# Acid phosphatase minibinder: what the interface rewards

The target is an acid phosphatase from Mesangiospermae, and the sequence shown may be only one domain of it.

Target sequence: MDSGAWLLFLVVVAVSTSGHIHSEAILRLPSESEEISRDYCDSWMLAVETNNAGTWNRVPASCVDFVAEYITGDRYRRDCDVIRNLSAAFAKSVGLAGDGRDAWVFDVDETLLSNVPYYQGVGFGSEIFNETSFDNWVDLAAAPALPAILSLYNELKELGFKIFFLTGRSEFQRNATETNLLLSGYRDWERLILRGSSDQGKPATTYKSEKRAELENEGYRIHGNSGDQWSDLWGYAVSARSFKLPNPMYYIP

Starting binder, 64 residues: DDEKIIEKGLKLALIIAEKNGDSNKIAFWLMYYLRMYTDLSEEEIKEIVYRFIEFVKEERKKKQ

Folding the sequences together gives this model.
Amino acid sequence: MDSGAWLLFLVVVAVSTSGHIHSEAILRLPSESEEISRDYCDSWMLAVETNNAGTWNRVPASCVDFVAEYITGDRYRRDCDVIRNLSAAFAKSVGLAGDGRDAWVFDVDETLLSNVPYYQGVGFGSEIFNETSFDNWVDLAAAPALPAILSLYNELKELGFKIFFLTGRSEFQRNATETNLLLSGYRDWERLILRGSSDQGKPATTYKSEKRAELENEGYRIHGNSGDQWSDLWGYAVSARSFKLPNPMYYIP
Amino acid sequence: DDEKIIEKGLKLALIIAEKNGDSNKIAFWLMYYLRMYTDLSEEEIKEIVYRFIEFVKEERKKKQ
Repeated sequence: MDSGAWLLFLVVVAVSTSGHIHSEAILRLPSESEEISRDYCDSWMLAVETNNAGTWNRVPASCVDFVAEYITGDRYRRDCDVIRNLSAAFAKSVGLAGDGRDAWVFDVDETLLSNVPYYQGVGFGSEIFNETSFDNWVDLAAAPALPAILSLYNELKELGFKIFFLTGRSEFQRNATETNLLLSGYRDWERLILRGSSDQGKPATTYKSEKRAELENEGYRIHGNSGDQWSDLWGYAVSARSFKLPNPMYYIP
Repeated sequence: DDEKIIEKGLKLALIIAEKNGDSNKIAFWLMYYLRMYTDLSEEEIKEIVYRFIEFVKEERKKKQ
């Protein structure tokens, strides 16, 4: 039995029934050291999101429970809602030319689609990334949309933006990715851009910059770019505004 | 409307259940979906997930 769903269920049940656990033994109260560790993890997540943690490939062991609680809870939902609303306010301020060349670019993973159900099974970022395991998850086409971003996507389309999806997923994953996007509620995007064979091995910053430059060479003006990684947003051919979604589970240079 | 969101979530979870036999992963998927898309209480979510997993188990028995 997968322990991740049962762990959350058991935690809720244990809280509900803790009144039956009487005066067993006087336990040492670790609450101050737990508060200090939790304060550290809160600050660590801020450092990640402000791009101050450097290159990292695992959530610190002492922060796994903090990250799991964040990414499965109301804080993450609200943080995404705030970014969605700020993105929409900027989008409404853009004077569209009416020539079909005003564009917005979205990353896919942890932007349009959530891989939290996958990461729950592999420690919420505490384990080294396994590409084969992740590819099997991708093939299920089962990632749910981020609700805030689906809402933003639909508003951008109503405003008249041409919307491009730019992902580090490979061309071999096109069918599964398109199926997943459609099942999650996305419709009528302008183009889905994936890594081709010539893109393999490139740093994400380089790959994403090259593809944005290709869009600019086609005559598009990229007003907004939504992504969970700074490598989605920085480099060259950068959008007028960047909108960073939180992701403390993993880092992509 | 929460009812429409729940119905969509159950339909998606059923598609996933037909591709993947691991009931714990399906339960987590549905719990996460409901938590992120609705304002249901944790008790309401647990009840929906429990009933869904029991439904999937009964459907699998019929196929065998």

Every structure and every binding outcome on this page was computed by a model; none of it was measured at the bench.

## Where helix 2 ends and helix 3 begins

The first mutant carried two mutations, tyrosine 37 to tryptophan and glutamate 42 to valine. Tyr37, near the end of the binder's helix 2, lay against the target's Ala145 and Pro147, and its side chain hydrogen-bonded to the backbone of Ala145. Glu42, in helix 3, had no lasting contact with the target. Swapping in the pair was predicted to leave the binder a stronger binder of the target, so both mutations were carried forward. Trp37 kept the old contacts and added the target's Leu150, while Val42 still touched nothing. The whole binder also shifted, bringing Tyr32 against the target's Ser114 and Arg35 into a salt bridge with its Asp74. The larger aromatic ring probably helped by covering more nonpolar surface, but the two mutations were not separated.

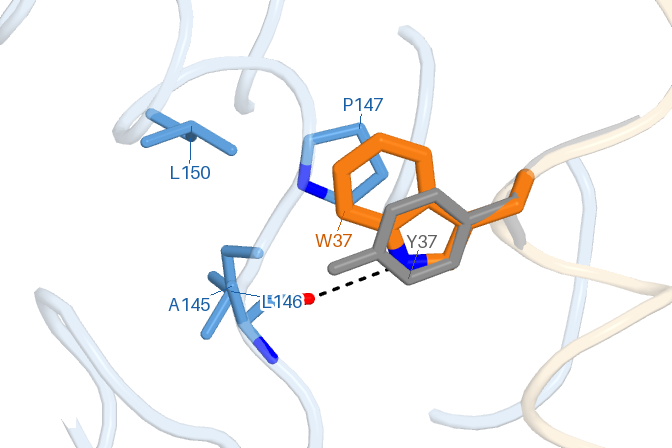
Tyrosine 37 to tryptophan in the binder, with the old side chain in gray, the new one in orange and the target's Ala145, Leu146, Pro147 and Leu150 in blue. Dashes in these pictures mark polar contacts in a single prediction; some don't hold up in repeat predictions, and the text doesn't count them.

## Outlying positions on helices 1, 2 and 3

The next mutant combined isoleucine 6 to serine, in helix 1, with lysine 46 to arginine, in helix 3. Neither Ile6 nor Lys46 had a lasting contact with the target in the best design so far. Taken together, the two mutations appeared, in the model, to disfavor binding strongly, and they were dropped. The prediction no longer settled on a trustworthy placement for the binder, so there were no new contacts to read. Lysine to arginine keeps the positive charge, whereas isoleucine to serine swaps an oily side chain for a small polar one. Even so, the contacts do not explain the collapse or say which mutation caused it.

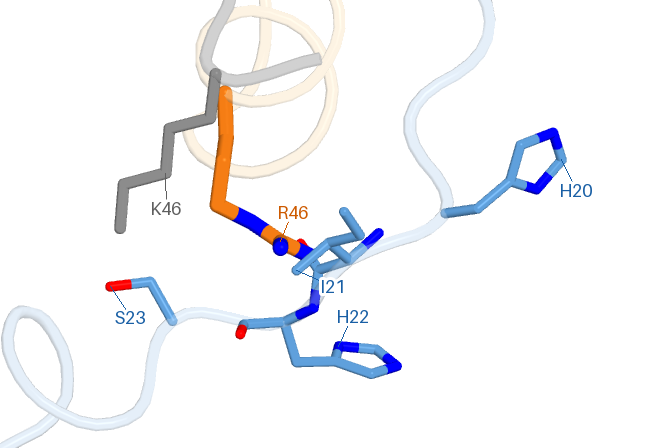
Lysine 46 to arginine in the binder, near the target's His20, Ile21, His22 and Ser23.

A single mutation followed, lysine 25 to leucine, at the start of helix 2. Lys25 had made no lasting contact with the target. The leucine 25 variant was predicted to engage the target more strongly than the best design so far, and it took that place. Leu25 settled against the target's Pro117 and Trp137 as the pose shifted slightly. The likely reason is that a nonpolar side chain suits these two nonpolar neighbors better than a charged lysine does.

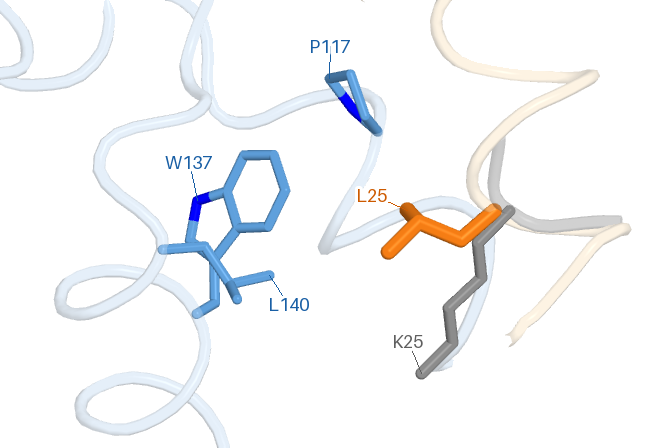
Lysine 25 to leucine in the binder, beside the target's Pro117, Trp137 and Leu140.

## The face of helix 2

This mutant paired arginine 35 to lysine with tryptophan 37 to asparagine. Arg35 formed a salt bridge with the target's Asp74, and its backbone hydrogen-bonded to Arg77. Trp37 held the Ala145 backbone and lay against Ala145, Pro147 and Leu150. The binder with both mutations was a comparable predicted hit to the best design so far, which stayed unchanged. Lys35 kept both of its polar links and also touched the target's Gly73. Asn37 kept only Pro147, and the binder's Tyr32 lost its packing against Ser114. Lysine's matching charge probably explains the surviving salt bridge, but the contacts do not show why losing so much at position 37 cost nothing overall.

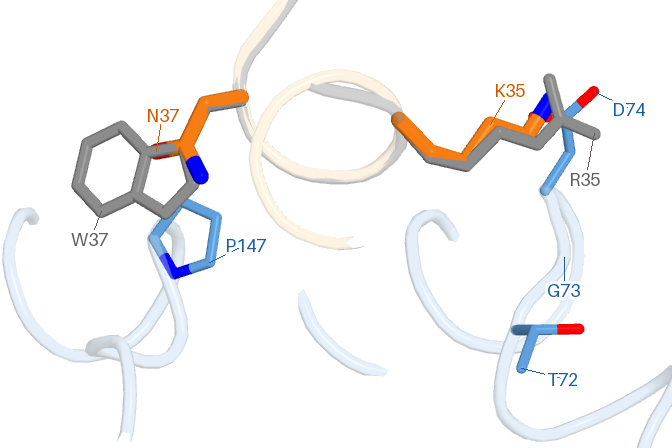
Arginine 35 to lysine and tryptophan 37 to asparagine in the binder, with the target's Thr72, Gly73, Asp74 and Pro147.

Next came isoleucine 16 to leucine, in helix 1, together with tyrosine 32 to phenylalanine, in the middle of helix 2. Ile16 rested against the target's Ala142. Tyr32 sat among Thr72, Ser114, Val116, Pro117 and Pro144 and hydrogen-bonded to Ser114. The double substitution was predicted to enhance affinity for the target, and both mutations were carried forward. Leu16 touched the same alanine as before. Phe32 kept all five neighbors and gave up only the hydrogen bond. A plain aromatic ring may simply suit this largely nonpolar pocket, though the gain cannot be divided between the two positions.

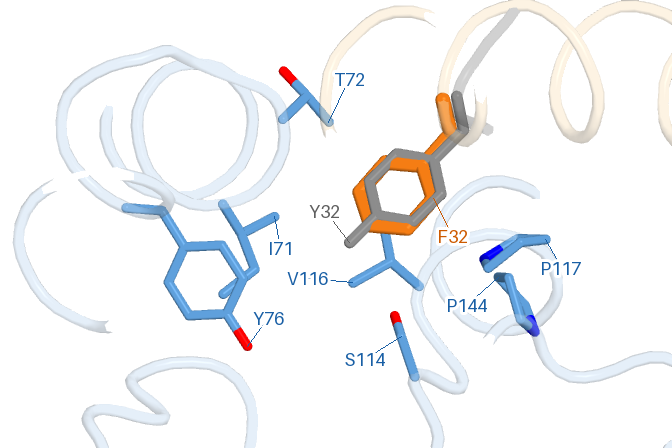
Tyrosine 32 to phenylalanine in the binder, surrounded by the target's Ile71, Thr72, Tyr76, Ser114, Val116, Pro117 and Pro144.

Two tryptophans of helix 2 then changed at once: tryptophan 29 to phenylalanine and tryptophan 37 to asparagine. Trp29 lay against the target's Pro117 and Pro144, and its side chain hydrogen-bonded to the backbone of Ala142. Trp37 had the Ala145, Pro147 and Leu150 contacts described above. With this pair introduced, binding to the target was predicted to weaken, and the best design so far stood. Phe29 reached only Pro144 and Asn37 only Pro147, and the pose shifted. Phenylalanine has no polar group on its side chain, so the bond to Ala142 had to go, which may be part of the cost. This mutant alone could not say which position mattered more.

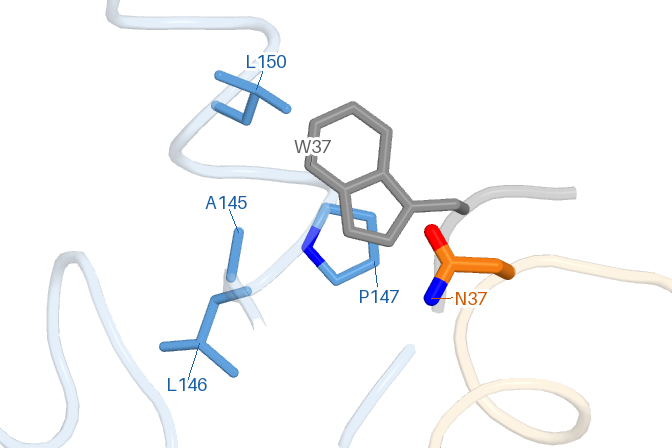
Tryptophan 37 to asparagine in the binder, near the target's Ala145, Leu146, Pro147 and Leu150.

Another pair joined phenylalanine 28 to alanine with arginine 35 to lysine. Phe28 was in contact with five target residues, Thr72, Val116, Pro117, Gln120 and Phe124, while Arg35 bridged to Asp74. Swapping in both was predicted to leave the binder an equally good binder of the target, and neither was carried forward. Ala28 touched only Gln120. Lys35 kept the salt bridge and its backbone bond to Arg77 and lay against Gly73 and Asp74. Elsewhere, Phe32 lost Thr72 and Met36 lost Gly73. The shared positive charge fits the quiet result at position 35, but the contacts do not explain why losing the ring at position 28 went unpunished.

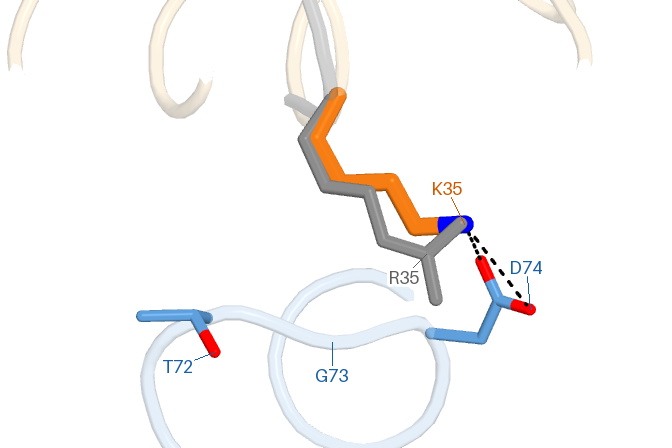
Arginine 35 to lysine in the binder, with the target's Thr72, Gly73 and Asp74.

Phenylalanine 28 to alanine was then tried without a partner, starting from the same five contacts. Taken on its own, the mutation appeared binding-neutral in the model, and the best design so far was kept. Once more Ala28 met only Gln120, and Phe32 lost its touch on Thr72. Contact count was evidently a poor guide here: the ring covered a good deal of the target, yet its removal had no clear predicted cost.

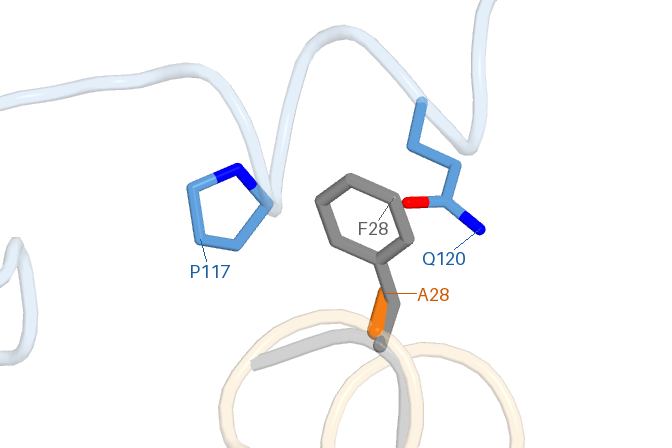
Phenylalanine 28 to alanine in the binder, beside the target's Pro117 and Gln120.

Tryptophan 29 to phenylalanine was also tried alone. Trp29 still bonded to the Ala142 backbone and lay against Pro117 and Pro144. The phenylalanine 29 variant was predicted to engage the target less strongly than the best design so far, and it was set aside. Phe29 kept Pro144 but lost both Pro117 and the hydrogen bond. The position therefore seems to need more than an aromatic ring: tryptophan's larger size and its polar N–H probably both count.

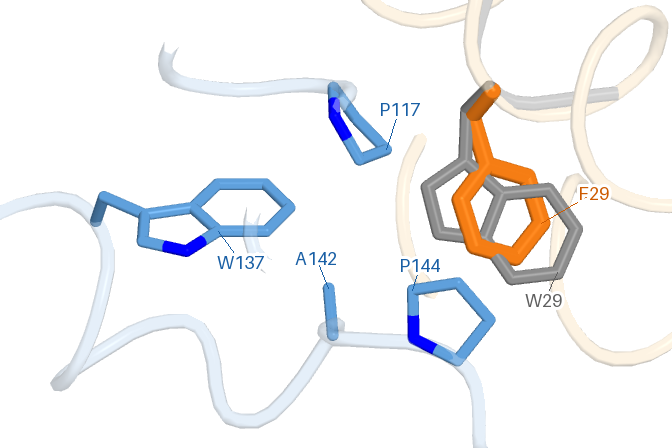
Tryptophan 29 to phenylalanine in the binder, near the target's Pro117, Trp137, Ala142 and Pro144.

## The Arg77 corner

Methionine 36 to aspartate fell near the end of helix 2. Met36 lay against the target's Thr72, Gly73, Tyr76, Arg77 and Pro147, and its backbone hydrogen-bonded to Arg77. The binder with aspartate 36 was a far weaker predicted hit than the best design so far, and the mutation was rejected. The model could no longer place the binder with any confidence, so no new contacts could be described. A short, charged side chain is a poor replacement for a long nonpolar one in a crowded spot, and Arg77's opposite charge was apparently not enough to compensate.

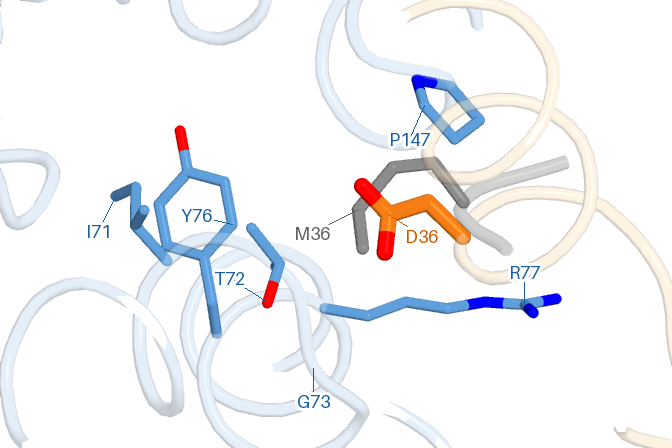
Methionine 36 to aspartate in the binder, with the target's Ile71, Thr72, Gly73, Tyr76, Arg77 and Pro147.

Arginine 35 to lysine returned, this time with threonine 38 to serine in the loop after helix 2. Arg35 had its salt bridge to Asp74, and the backbones of residues 35 and 38 both hydrogen-bonded to Arg77. The paired substitution was predicted to be neutral with respect to affinity for the target, and the best design so far did not change. Lys35 kept its links and added Gly73, and Ser38 kept its backbone bond. That bond does not use the side chain, which probably explains why so mild a change there passed unnoticed.

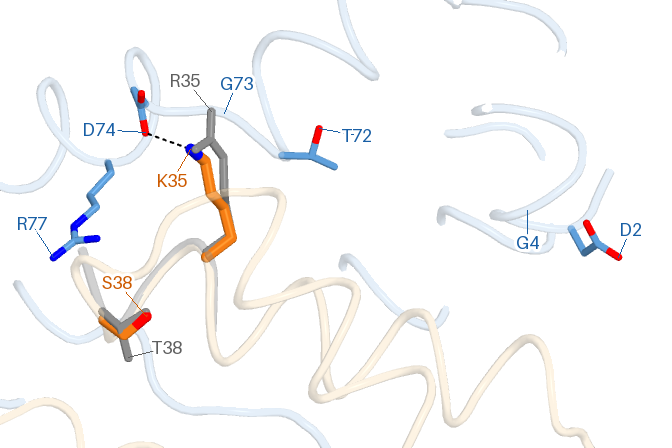
Arginine 35 to lysine and threonine 38 to serine in the binder, with the target's Asp2, Gly4, Thr72, Gly73, Asp74 and Arg77.

## The Leu7 side and helix 1

Methionine 31 to serine changed a helix 2 residue whose one target contact was Leu7. With serine 31 introduced, binding to the target was predicted to stay about the same, and the mutation was not carried forward. Ser31 made no lasting contact with the target. Being small and polar, serine could hardly replace methionine's nonpolar touch, so that single contact was probably worth little.

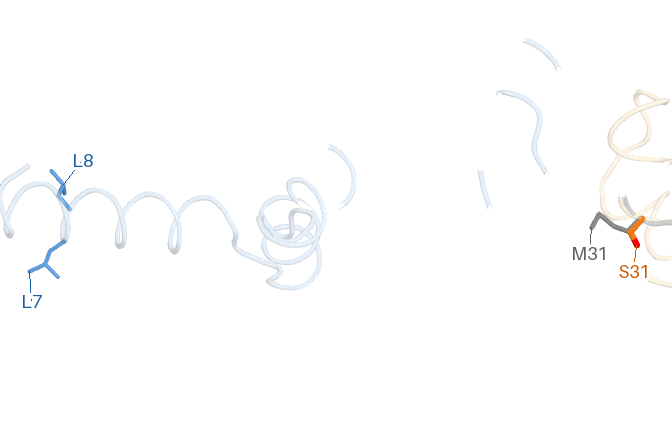
Methionine 31 to serine in the binder, near the target's Leu7 and Leu8.

Leucine 16 to tryptophan, in helix 1, was combined with valine 42 to alanine, in helix 3. Leu16 rested against the target's Ala142, and Val42, by now in contact, lay against Ser3 and Leu7. Swapping in both was predicted to leave the binder a weaker binder of the target, and the best design so far remained. Trp16 reached Leu140, Ala141 and Ala142, but Ala42 touched nothing, and the binder's Lys19 no longer lay against Leu140. The bulky tryptophan may have crowded out Lys19, although the two mutations were not tested apart.

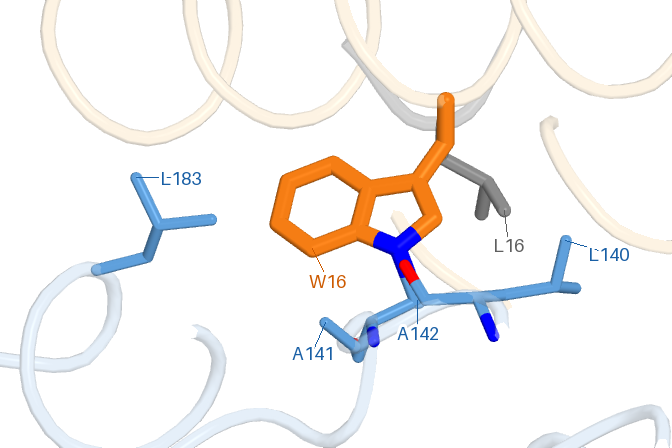
Leucine 16 to tryptophan in the binder, with the target's Leu140, Ala141, Ala142 and Leu183.

## Both ends of the helix 2 contact surface

Tryptophan 37 to isoleucine was paired with aspartate 39 to glutamate, in the loop after helix 2. Trp37 had its bond to the Ala145 backbone and its packing on Ala145, Pro147 and Leu150, while Asp39 formed a salt bridge with Arg77. Taken together, the mutations appeared, in the model, to disfavor binding, and they were dropped. Ile37 touched only Pro147. Glu39 kept its salt bridge, as its matching charge would allow. Isoleucine cannot make tryptophan's side-chain hydrogen bond, but neither did Asn37, which lost the same contacts in an earlier neutral mutant. The contacts therefore leave the difference unexplained.

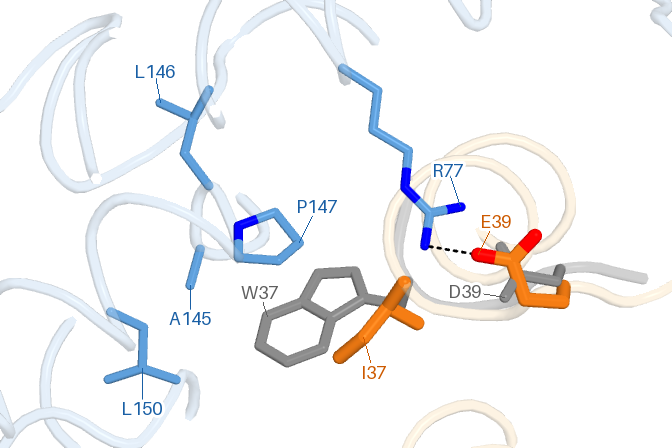
Tryptophan 37 to isoleucine and aspartate 39 to glutamate in the binder, with the target's Arg77, Ala145, Leu146, Pro147 and Leu150.

Phenylalanine 28 to isoleucine came with isoleucine 45 to methionine, in helix 3. Phe28 had its five neighbors, and Ile45 lay against the target's Leu7. The double variant was predicted to engage the target less strongly than the best design so far, which was retained. Ile28 kept Pro117 and Gln120, Met45 lost Leu7, and the binder's Met36 lost Thr72 and Gly73. Since Ala28 had kept even less without a predicted penalty, lost contact at position 28 is not a sufficient explanation, and the cause stays open.

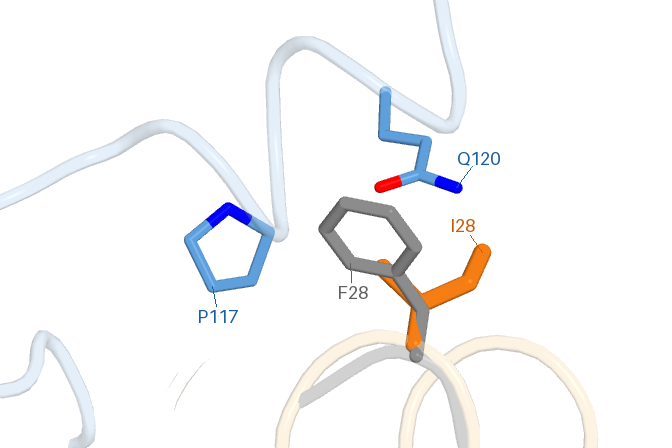
Phenylalanine 28 to isoleucine in the binder, beside the target's Pro117 and Gln120.

Methionine 31 to leucine and valine 42 to methionine were made together. Met31 touched the target's Leu7, and Val42 touched Ser3 and Leu7. The binder with both was a comparable predicted hit to the best design so far, and neither mutation was adopted. Leu31 and Met42 both lost their lasting contacts with the target. All of these side chains are nonpolar, and the lost touches at this edge were probably minor ones.

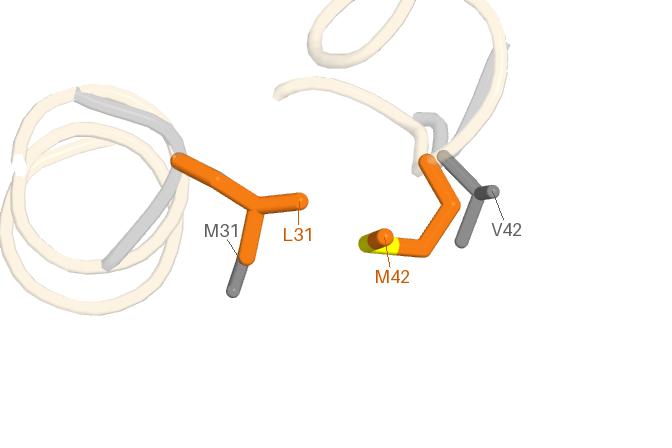
Methionine 31 to leucine and valine 42 to methionine in the binder, with no target residue close enough to be drawn.

Lysine 19 to tryptophan, at the end of helix 1, was joined with tryptophan 37 to tyrosine. Lys19 lay against the target's Leu140, and its side chain hydrogen-bonded to that residue's backbone; Trp37 had its usual contacts. The paired substitution was predicted to reduce affinity for the target severely, and it was rejected. No dependable placement of the binder came out of the model. Tyrosine had already served at position 37 in the starting design, so the bulky, uncharged tryptophan at position 19 is the likelier culprit, though this was not isolated.

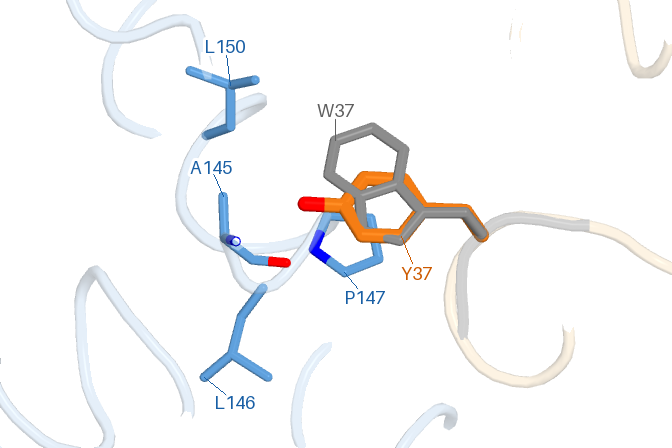
Tryptophan 37 to tyrosine in the binder, near the target's Ala145, Leu146, Pro147 and Leu150.

Phenylalanine 32 to tryptophan was paired with arginine 35 to lysine. Phe32 sat among Thr72, Ser114, Val116, Pro117 and Pro144, and Arg35 bridged to Asp74. With both introduced, binding to the target was predicted to stay about the same, so the best design so far was kept. Trp32 lost Pro117 but gained a side-chain hydrogen bond to the backbone of the target's Ile71. Lys35 kept its salt bridge and its backbone bond and touched Gly73. The gain and loss at position 32 may have roughly cancelled.

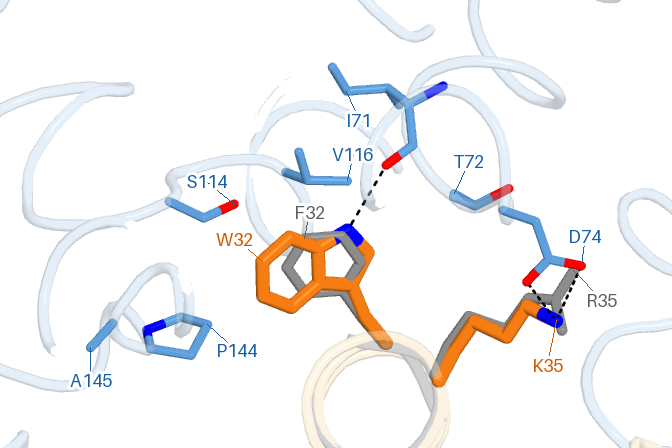
Phenylalanine 32 to tryptophan and arginine 35 to lysine in the binder, with the target's Ile71, Thr72, Asp74, Ser114, Val116, Pro144 and Ala145.

## The design that stood at the end

The overall best was the mutant with Leu16 and Phe32, which also carried Leu25, Trp37 and Val42 from earlier rounds. It was predicted to bind far better than the starting design.

Final binder: DDEKIIEKGLKLALILAEKNGDSNLIAFWLMFYLRMWTDLSVEEIKEIVYRFIEFVKEERKKKQ

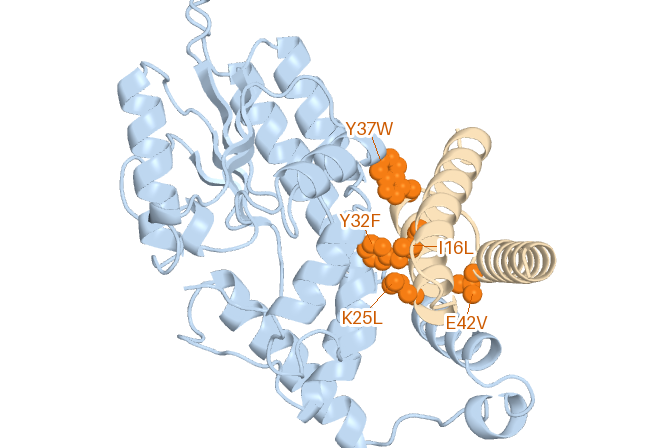
The whole final complex, with the target in pale blue, the binder in pale orange and the side chains that differ from the start as orange spheres.

## What this target wants from a binder

The predictions favor a binder whose helix 2 presents a mostly nonpolar, aromatic-rich face to the target. Position 29 gave the clearest lesson: keep tryptophan, because phenylalanine was worse both alone and in company. Position 36 wants a long nonpolar side chain and should not be given an acid. Leucine at position 25 was a clear gain over lysine.

Position 32 suits an aromatic residue. Phenylalanine arrived in an improved pair, and tryptophan was tolerated alongside Lys35. Tryptophan at position 37 is a sensible choice but a less certain one, since asparagine was neutral in one pair and every change there came with a partner.

Near Arg77 and Asp74, charge matters more than exact shape. Lysine stood in for arginine at position 35 in four neutral mutants, always with another mutation or in a pair. An acid at position 39 keeps the salt bridge to Arg77, although glutamate was seen only in a weaker pair.

On helix 1, leucine at position 16 and lysine at position 19 are the safer choices. Tryptophan at either site appeared only in mutants predicted to be worse, each with a second mutation. Positions 31 and 42, facing Leu7, tolerated several changes, and position 28 accepted alanine despite its many contacts. The failures involving positions 6, 45 and 46 were never untangled, so those residues are best left alone until each is tested singly.